# Mutational analysis of a minibinder against polyprenyl synthetase

A loop tyrosine, just past a helix bearing leucine and glutamine side chains, marks the site examined here on polyprenyl synthetase from Limosilactobacillus.

Target sequence: MKFPHHEELTEGLGTLVGQLPPLIKELLDPSVDATDRDLRLHLFALLTTGRELTMDQVQAACLPEFLALGMSMNPASFNPSQTTPGDLAQQKARTYLFPYLMNRYLAGLRLINTPAALLSEFEVDAGDLAIAQLQRLQYNYNAHFKVANYLADLKARTGLLASLTARHAMTSVTKSAEVIGLAGQIGQSLAVAAHIIDECDQLTTPTYFTERIVTGTYPLALLFTREREATWLDQFFAQPHRPSEADFARAAQLTIDNGRGPALEMAGELLSQTQLDVQVLPVGPAKDGLSQFITQVTNDIKSEY

Starting minibinder of 64 residues: MARRRRDDTPEERAEAYEAFQEAMERFLEKLAEIEENWANSYDEEFWEELDELNDELVDAARRL

The two are predicted to dock like this:
């Protein structure tokens, strides 16, 4: 759980979040996507490698988290069963929150002296994250959602956000556009792999699978299972009734039995490709630390499939 | 493609935001039909309609 600069980065994030208006802070749920956030902060720490982070570096690590918070509030997590006036007001407030957090991110880029050549790039990426959240909605409850759609969507959201964090980290230590771009590539693929692994780990919790189906946010393992157990799962999705508890339990078991292994294998392939990219980094502690981290994650998932 | 966001008047920005909210409501109302008939999540024609509504939603968002 702990990594170099962990306390410094979490305290910095806490300070920046603490500056938000109280109403906005009440809408935040710090447990949402916490594993993805921990990975981004760990990645930042591995890339910066210094004894102490500068104030600008701490801010640079935390600025993409405003985008992440905004993304957690967008309609991609819509729950139409909320009907009270208070629930509707909160949902509407969440819609307005993203423009505010986007502005906090963009303003922060100037405060940390972001190189002019990168400002436009980071601004476009922030807008693309918002668009990707809307494009994700076409996959909610979509029984035709496929593995390729899952990967493209995850790269465009979770991957792009981690790419931003990685590029902010490398911008603080080098001016080489090539090395900064490579760090972004590494961050994207590492975050996609880590997200798949975490998703597969949560499948062993029965309530997780049912919640994902009920909210229409289908896990990768289910998509692999549909490719292998098409007949039963097609019937599961084609029935006119909401599935029974017994149907959910069977779908969950089929997914663990048939889809979890292939999903972890895909994550392992992403980690292998990421390791090749890491070997292209300049010799130094960042290269060594990332290589060691990826090796450890790779070995951990090999024991599970 | 269209006017840059910084060139819009405050009234034009407010209208763009309202159009975005209306596009979102249309999309979500159609999606909610899955609660009435779960089989809609499997129906290709249903998804053709939702994909068109999502395209409209994304287009509205890009005007913000």
């Amino acid at each position: 759980m702990k990594f170099p600069h962990h306390e410094e980065l979490t305290e910095g994030l806490g300070t920046l979040v603490g500056q938000l208006p109280p109403l906005i802070k009440e809408l935040l749920d710090p447990s949402v996507d916490a594993t993805d956030r921990d990975l981004r902060l760990h990645l930042f720490a591995l890339l910066t490698t210094g004894r102490e982070l500068t104030m600008d570096q701490v801010q640079a690590a935390c600025l993409p988290e405003f985008l992440a918070l905004g993304m957690s509030m967008n309609p991609a997590s819509f729950n139409p069963s909320q009907t009270t006036p208070g629930d509707l007001a909160q949902q509407k407030a969440r819609t307005y929150l993203f423009p505010y957090l986007m502005n906090r991110y963009l303003a922060g880029l100037r405060l940390i002296n972001t190189p002019a050549a990168l400002l436009s790039e980071f601004e476009v990426d922030a807008g693309d994250l918002a668009i990707a959240q809307l494009q994700r909605l076409q996959y909610n409850y979509n029984a035709h959602f496929k593995v390729a759609n899952y990967l493209a969507d995850l790269k465009a959201r979770t991957g792009l956000l981690a790419s931003l964090t990685a590029r902010h980290a490398m911008t603080s230590v080098t001016k080489s556009a090539e090395v900064i771009g490579l760090a972004g590539q590494i961050g994207q693929s590492l975050a996609v792999a880590a997200h798949i692994i975490d998703e597969c780990d949560q499948l062993t919790t029965p309530t997780y699978f049912t919640e994902r189906i009920v909210t229409g946010t289908y896990p990768l393992a289910l998509l692999f299972t549909r490719e292998r157990e098409a007949t039963w799962l097609d019937q599961f999705f084609a029935q006119p009734h909401r599935p029974s508890e017994a149907d959910f339990a069977r779908a969950a078991q089929l997914t663990i039995d048939n889809g979890r292994g292939p999903a972890l294998e895909m994550a392992g392939e992403l980690l292998s490709q990421t390791q090749l990219d890491v070997q292209v980094l300049p010799v130094g502690p960042a290269k060594d630390g990332l290589s060691q981290f990826i090796t450890q994650v790779t070995n951990d998932i090999k024991s599970e499939y | 493609m269209a006017r840059r966001r910084r060139d819009d008047t405050p009234e034009e920005r407010a209208e763009a935001y309202e159009a975005f909210q209306e596009a979102m409501e249309r999309f979500l109302e159609k999606l909610a039909e899955i609660e009435e008939n779960w089989a809609n999540s499997y129906d290709e024609e249903f998804w053709e309609e939702l994909d068109e509504l999502n395209d409209e939603l994304v287009d509205a968002a890009r005007r913000l």

All structures and binding outcomes are computational estimates, and none has been measured. Each variant is made from the best design so far and compared with it. The starting design has no reliably predicted position on the target.

## F20L/R62I

The F20L/R62I variant is predicted to bind less strongly than the starting design. It removes an aromatic ring from binder helix 1 and a positive charge from helix 3. Neither design is placed reliably, so contacts cannot explain the loss, and both mutations are dropped.

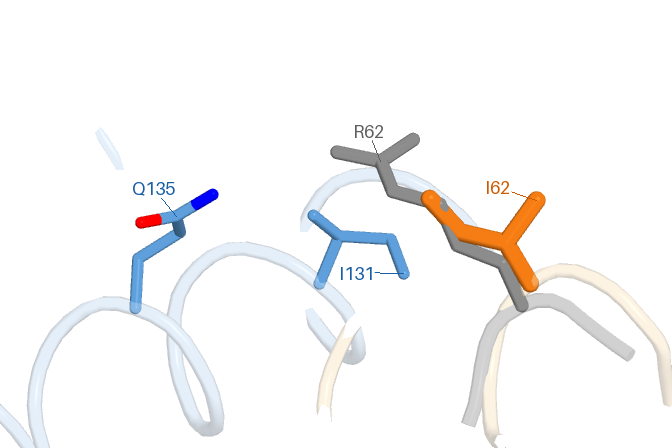
R62I is shown with target I131 and Q135, with the old side chain gray, the new one orange and target residues blue. These views use one predicted model apiece and draw its polar contacts as dashes; the description keeps to bonds found in a majority of the models.

## N37L

Predicted affinity following N37L decreases relative to the starting design. A polar amide in a binder loop becomes a hydrophobic side chain, but the binding mode remains too uncertain to suggest a cause. N37 stays.

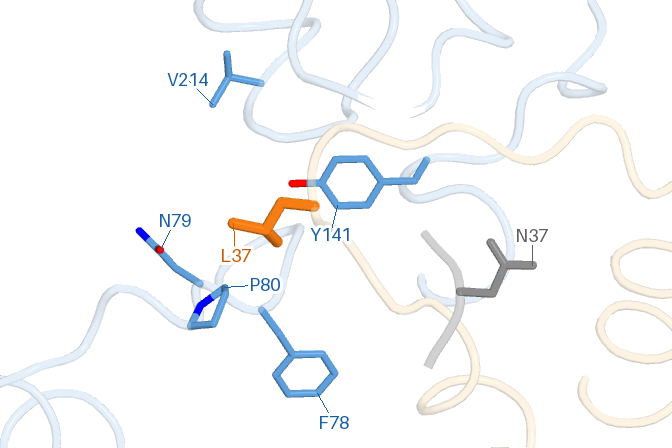
N37L is shown with target F78, P80, Y141 and V214, the old binder laid onto the new pose.

## F27L

If the binder is given F27L, it is expected to bind worse. Leucine keeps this helix 1 position hydrophobic but offers less surface than phenylalanine. With no dependable complex for either design, the reason remains open, and F27 is retained.

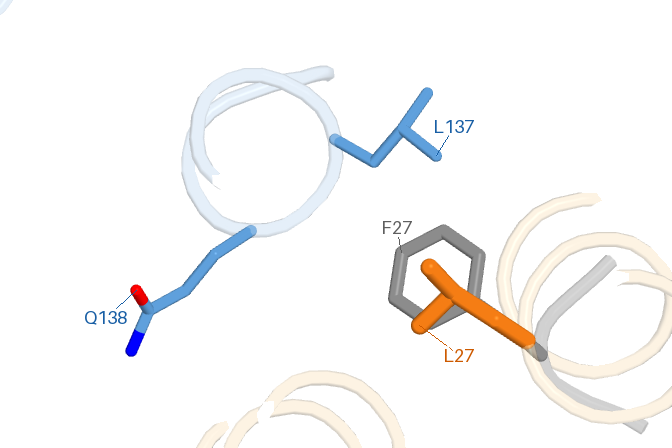
F27L is shown with target L137 and Q138.

## R62F

The R62F variant is modelled to bind less strongly than the starting design. An aromatic ring replaces the flexible, charged side chain near the end of binder helix 3, and the binder still finds no defined position. The mutation is discarded.

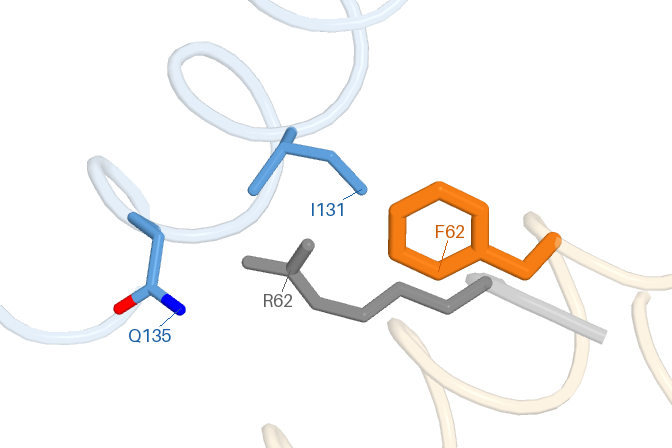
R62F is shown with target I131 and Q135.

## W47Q

Predicted affinity following W47Q increases greatly over the starting design, and the binder now adopts a well-defined pose. Q47, in helix 3, hydrogen bonds to the backbone of the target's loop tyrosine, Y141, and to the neighbouring N142, against which it also rests.

A slender amide can both donate and accept hydrogen bonds, and it plausibly fits a stretch of loop that cannot accommodate a bulky indole. This variant becomes the best design so far.

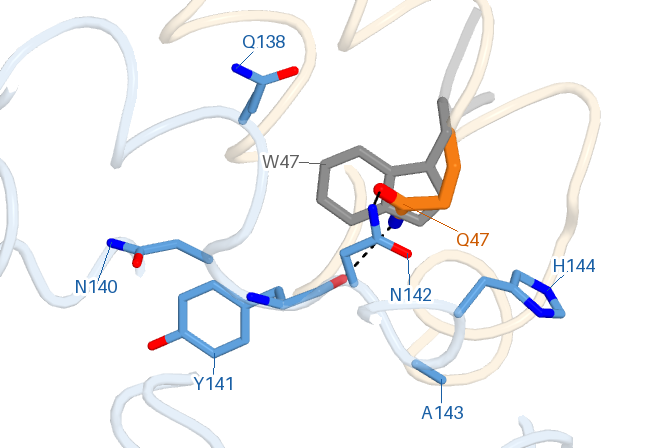
W47Q is shown with target Q138 and the loop from N140 to H144.

## L28D/E36D

With L28D/E36D, the binder is expected to bind worse than the W47Q design. In helix 1, L28 has no persistent target contact, whereas D28 lies against target F78. Binder position 36 only grazes target P240 with either side chain. Placing a carboxylate against a hydrophobic ring may be costly, although the two mutations are not separated. Neither is kept.

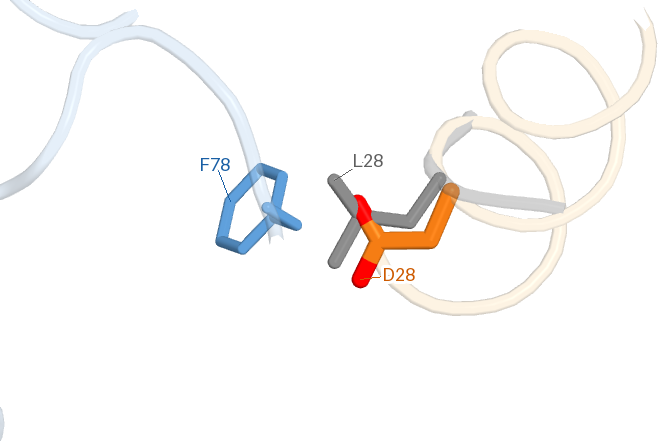
L28D is shown with target F78.

## M24L/L50F

The M24L/L50F variant is predicted to bind far less strongly than the best design so far, and the defined pose disappears. Beforehand, M24 in helix 1 only brushes target L134, and L50 in helix 3 has no consistent partner on the target. These contacts do not explain so large a loss, though disturbed packing between the binder's helices is one possibility. The pair is dropped.

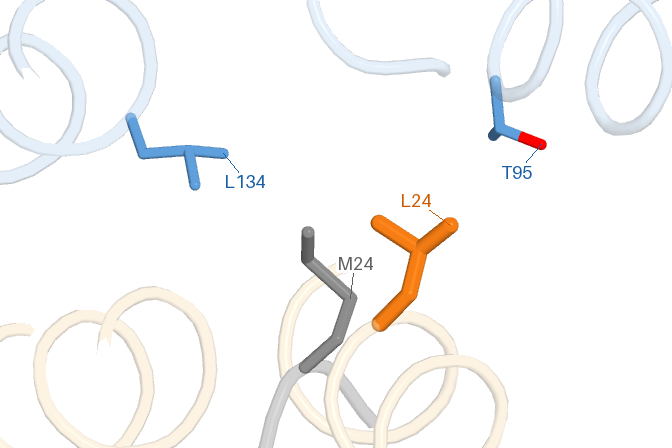
M24L is shown with target T95 and L134.

## W38F/A39G

Computed affinity following W38F/A39G decreases relative to the best design so far. In binder helix 2, W38 lies along the target loop from P240 to P243. F38 still touches H241 and P243, but exchanges packing against P240 and R242 for I213, F236 and F237. G39 loses the alanine's contact with target A238.

The backbone hydrogen bonds to target P240 and Q239 both survive, which points to altered packing or flexibility without singling out either mutation. The variant is set aside.

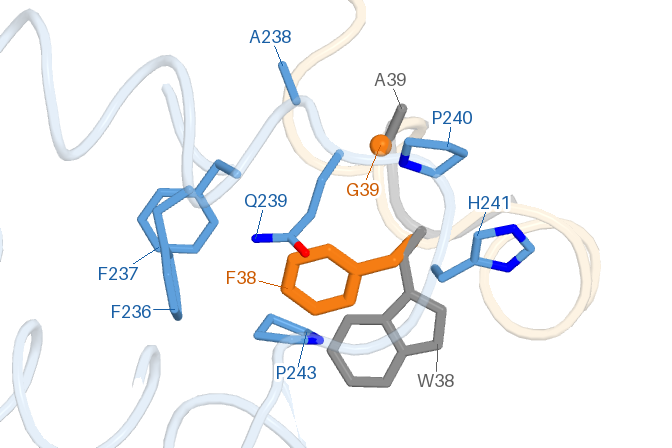
W38F/A39G is shown with target F236 through H241 and P243.

## A39L

Given A39L, the binder is expected to bind far worse. A39 sits against target A238 and forms a backbone hydrogen bond with Q239, whereas the leucine variant cannot be placed reliably. The two main chains probably approach too closely here to admit a large, branched side chain. The W47Q design remains the best so far.

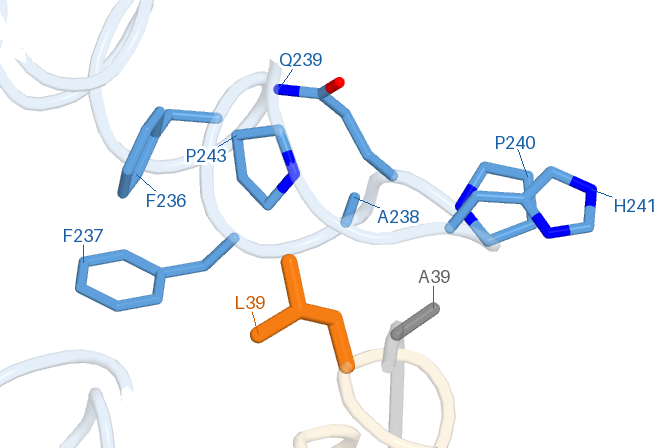
A39L is shown with target residues including A238, Q239 and P240.

## A2G/I34V

The A2G/I34V variant is predicted to bind more strongly than the best design so far. Binder position 2, in the N-terminal loop, makes no lasting target contact before or after. In helix 1, V34 rests on target Y141 as I34 does.

The new contacts arise elsewhere: binder M24 reaches target P75, and binder W38 gains packing against I213 and a hydrogen bond to the F236 backbone. The smaller valine may let the binder settle differently, but its effect is not isolated. Both mutations are carried forward with W47Q.

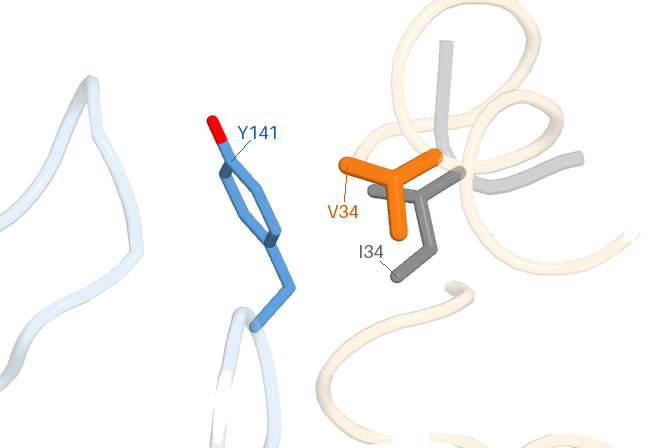
I34V is shown with target Y141.

## Q47Y

Predicted affinity following Q47Y falls sharply relative to the best design so far. Glutamine hydrogen bonds to target Y141 and N142, while the tyrosine variant has no dependable pose. Tyrosine thus resembles the original tryptophan, suggesting that a large ring fits poorly here even when it bears a polar group. Q47 stays.

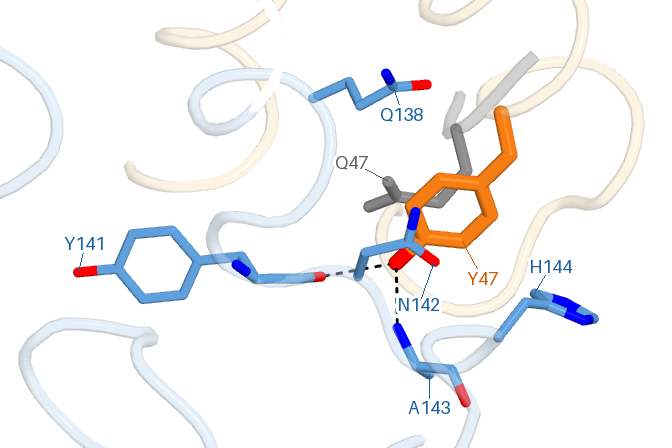
Q47Y is shown with target Q138 and Y141 through H144.

## Y42N/Q47H

If the binder carries Y42N/Q47H, it is expected to bind worse. In helix 2, N42 keeps the backbone hydrogen bond to target H144 and the contacts with A143 and F237. It adds a hydrogen bond to R226 but lacks the tyrosine's packing against H144, D234 and A238. Binder H47 still bonds to the Y141 backbone and touches N142, but no longer hydrogen bonds to the latter.

Binder F20, M24 and L31 also lose contact with target L134, P75 and Y141, respectively. Either mutation could contribute to the decline, and neither is kept.

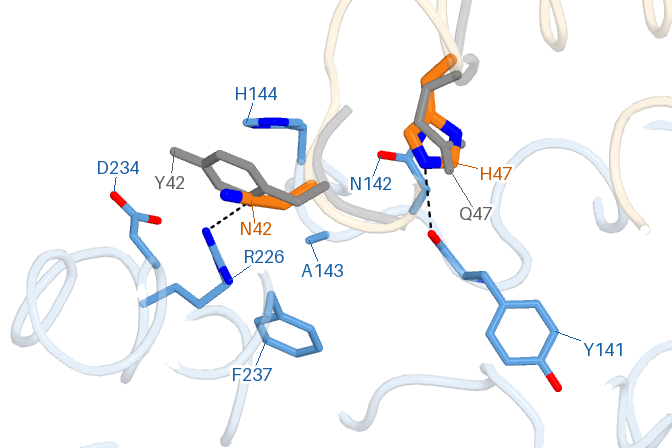
Y42N/Q47H is shown with target Y141 through H144, R226, D234 and F237.

## A39G/D51S

The A39G/D51S variant is modelled to bind more strongly than the best design so far. G39 gives up contact with target A238 but preserves the backbone hydrogen bond to Q239. Position 51, in binder helix 3, only skims target Q138 as either aspartate or serine.

Elsewhere, binder M24, F27 and E35 gain contacts with target L137, Q138 and F78, respectively, while binder W38 loses I213, F237 and its hydrogen bond to F236. The binder appears to shift in favor of helix 1, whether through the missing methyl group, the missing charge or both. The pair is carried forward.

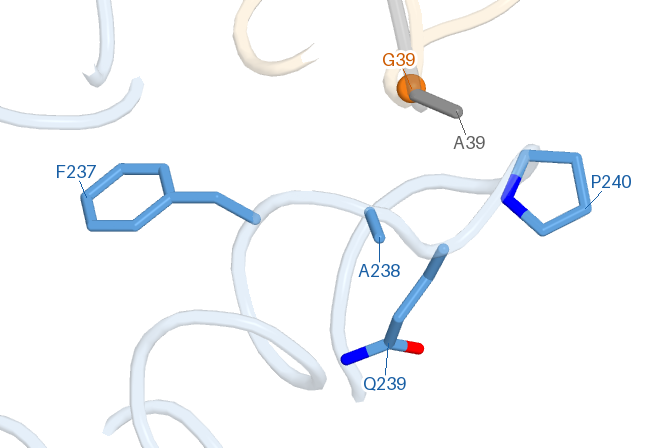
A39G is shown with target F237 through P240.

## D43Q/N54S

Computed affinity following D43Q/N54S drops steeply against the best design so far, and the binder's position becomes uncertain. D43, in a binder loop, has only marginal contact with target H144. N54, in helix 3, hydrogen bonds to the target L134 backbone and lies against Q138. Serine may be too short to do the same, although a cost from D43Q cannot be excluded. Both are discarded.

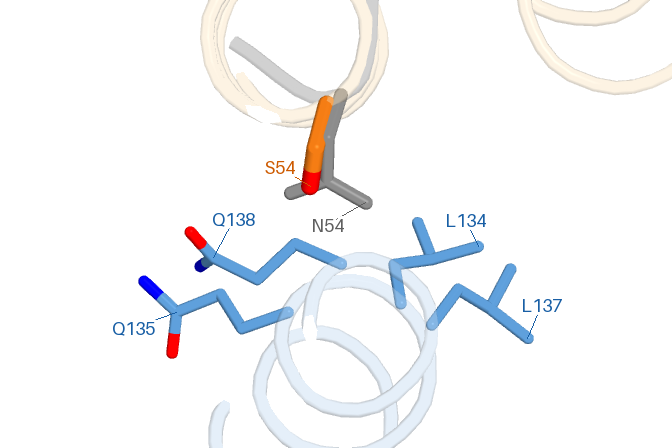
N54S is shown with target L134, Q135, L137 and Q138.

## Y42A

Given Y42A, the binder is expected to bind about as well as the best design so far. Alanine loses the ring's packing against target A143, H144, D234 and A238, along with the hydrogen bond to D234. It retains the backbone hydrogen bond to H144 and contact with F237, and binder Q47 gains contact with H144. The ring therefore seems dispensable despite its broad footprint. With no clear gain, Y42 is retained.

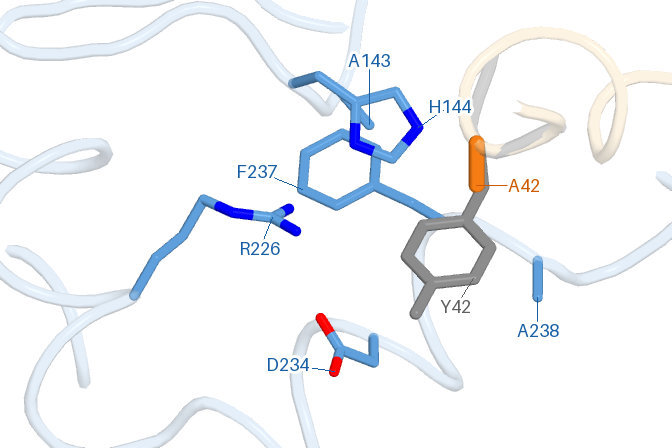
Y42A is shown with target A143, H144, D234, F237 and A238.

## A2G/I34V/A39G/W47Q/D51S

The best design overall combines these mutations. It forms a confidently modelled interface and is predicted to bind far more strongly than the starting design.

Final sequence: MGRRRRDDTPEERAEAYEAFQEAMERFLEKLAEVEENWGNSYDEEFQEELSELNDELVDAARRL

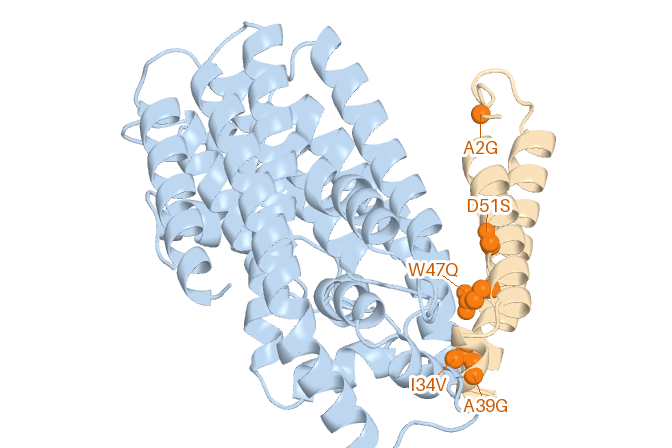
The final complex is shown with the target pale blue, the binder pale orange and side chains that differ from the start as orange spheres.

## What the target wants from a binder

The predictions most clearly favor glutamine at binder position 47, where it hydrogen bonds to target Y141 and N142. Further along helix 3, they favor keeping the amide of N54 at the target L134 backbone, with binder V58 and R62 lying against the same target helix.

Helix 1 supplies a largely hydrophobic face. Binder F20, M24 and F27 cover target L134, L137 and Q138, while binder L28, L31 and V34 meet target P75, A76, F78 and Y141.

Helix 2 attaches largely through its backbone, with binder positions 38, 39, 41 and 42 bonding to target P240, Q239, A143 and H144, respectively. The favored designs have tryptophan at 38 and glycine or alanine at 39, whereas position 42 accepts either tyrosine or alanine.

The predictions argue against large aromatic residues at 47 and leucine at 39. They also disfavor L28D/E36D, W38F/A39G and Y42N/Q47H, and especially M24L/L50F and D43Q/N54S, although those penalties can be assigned only to the pairs.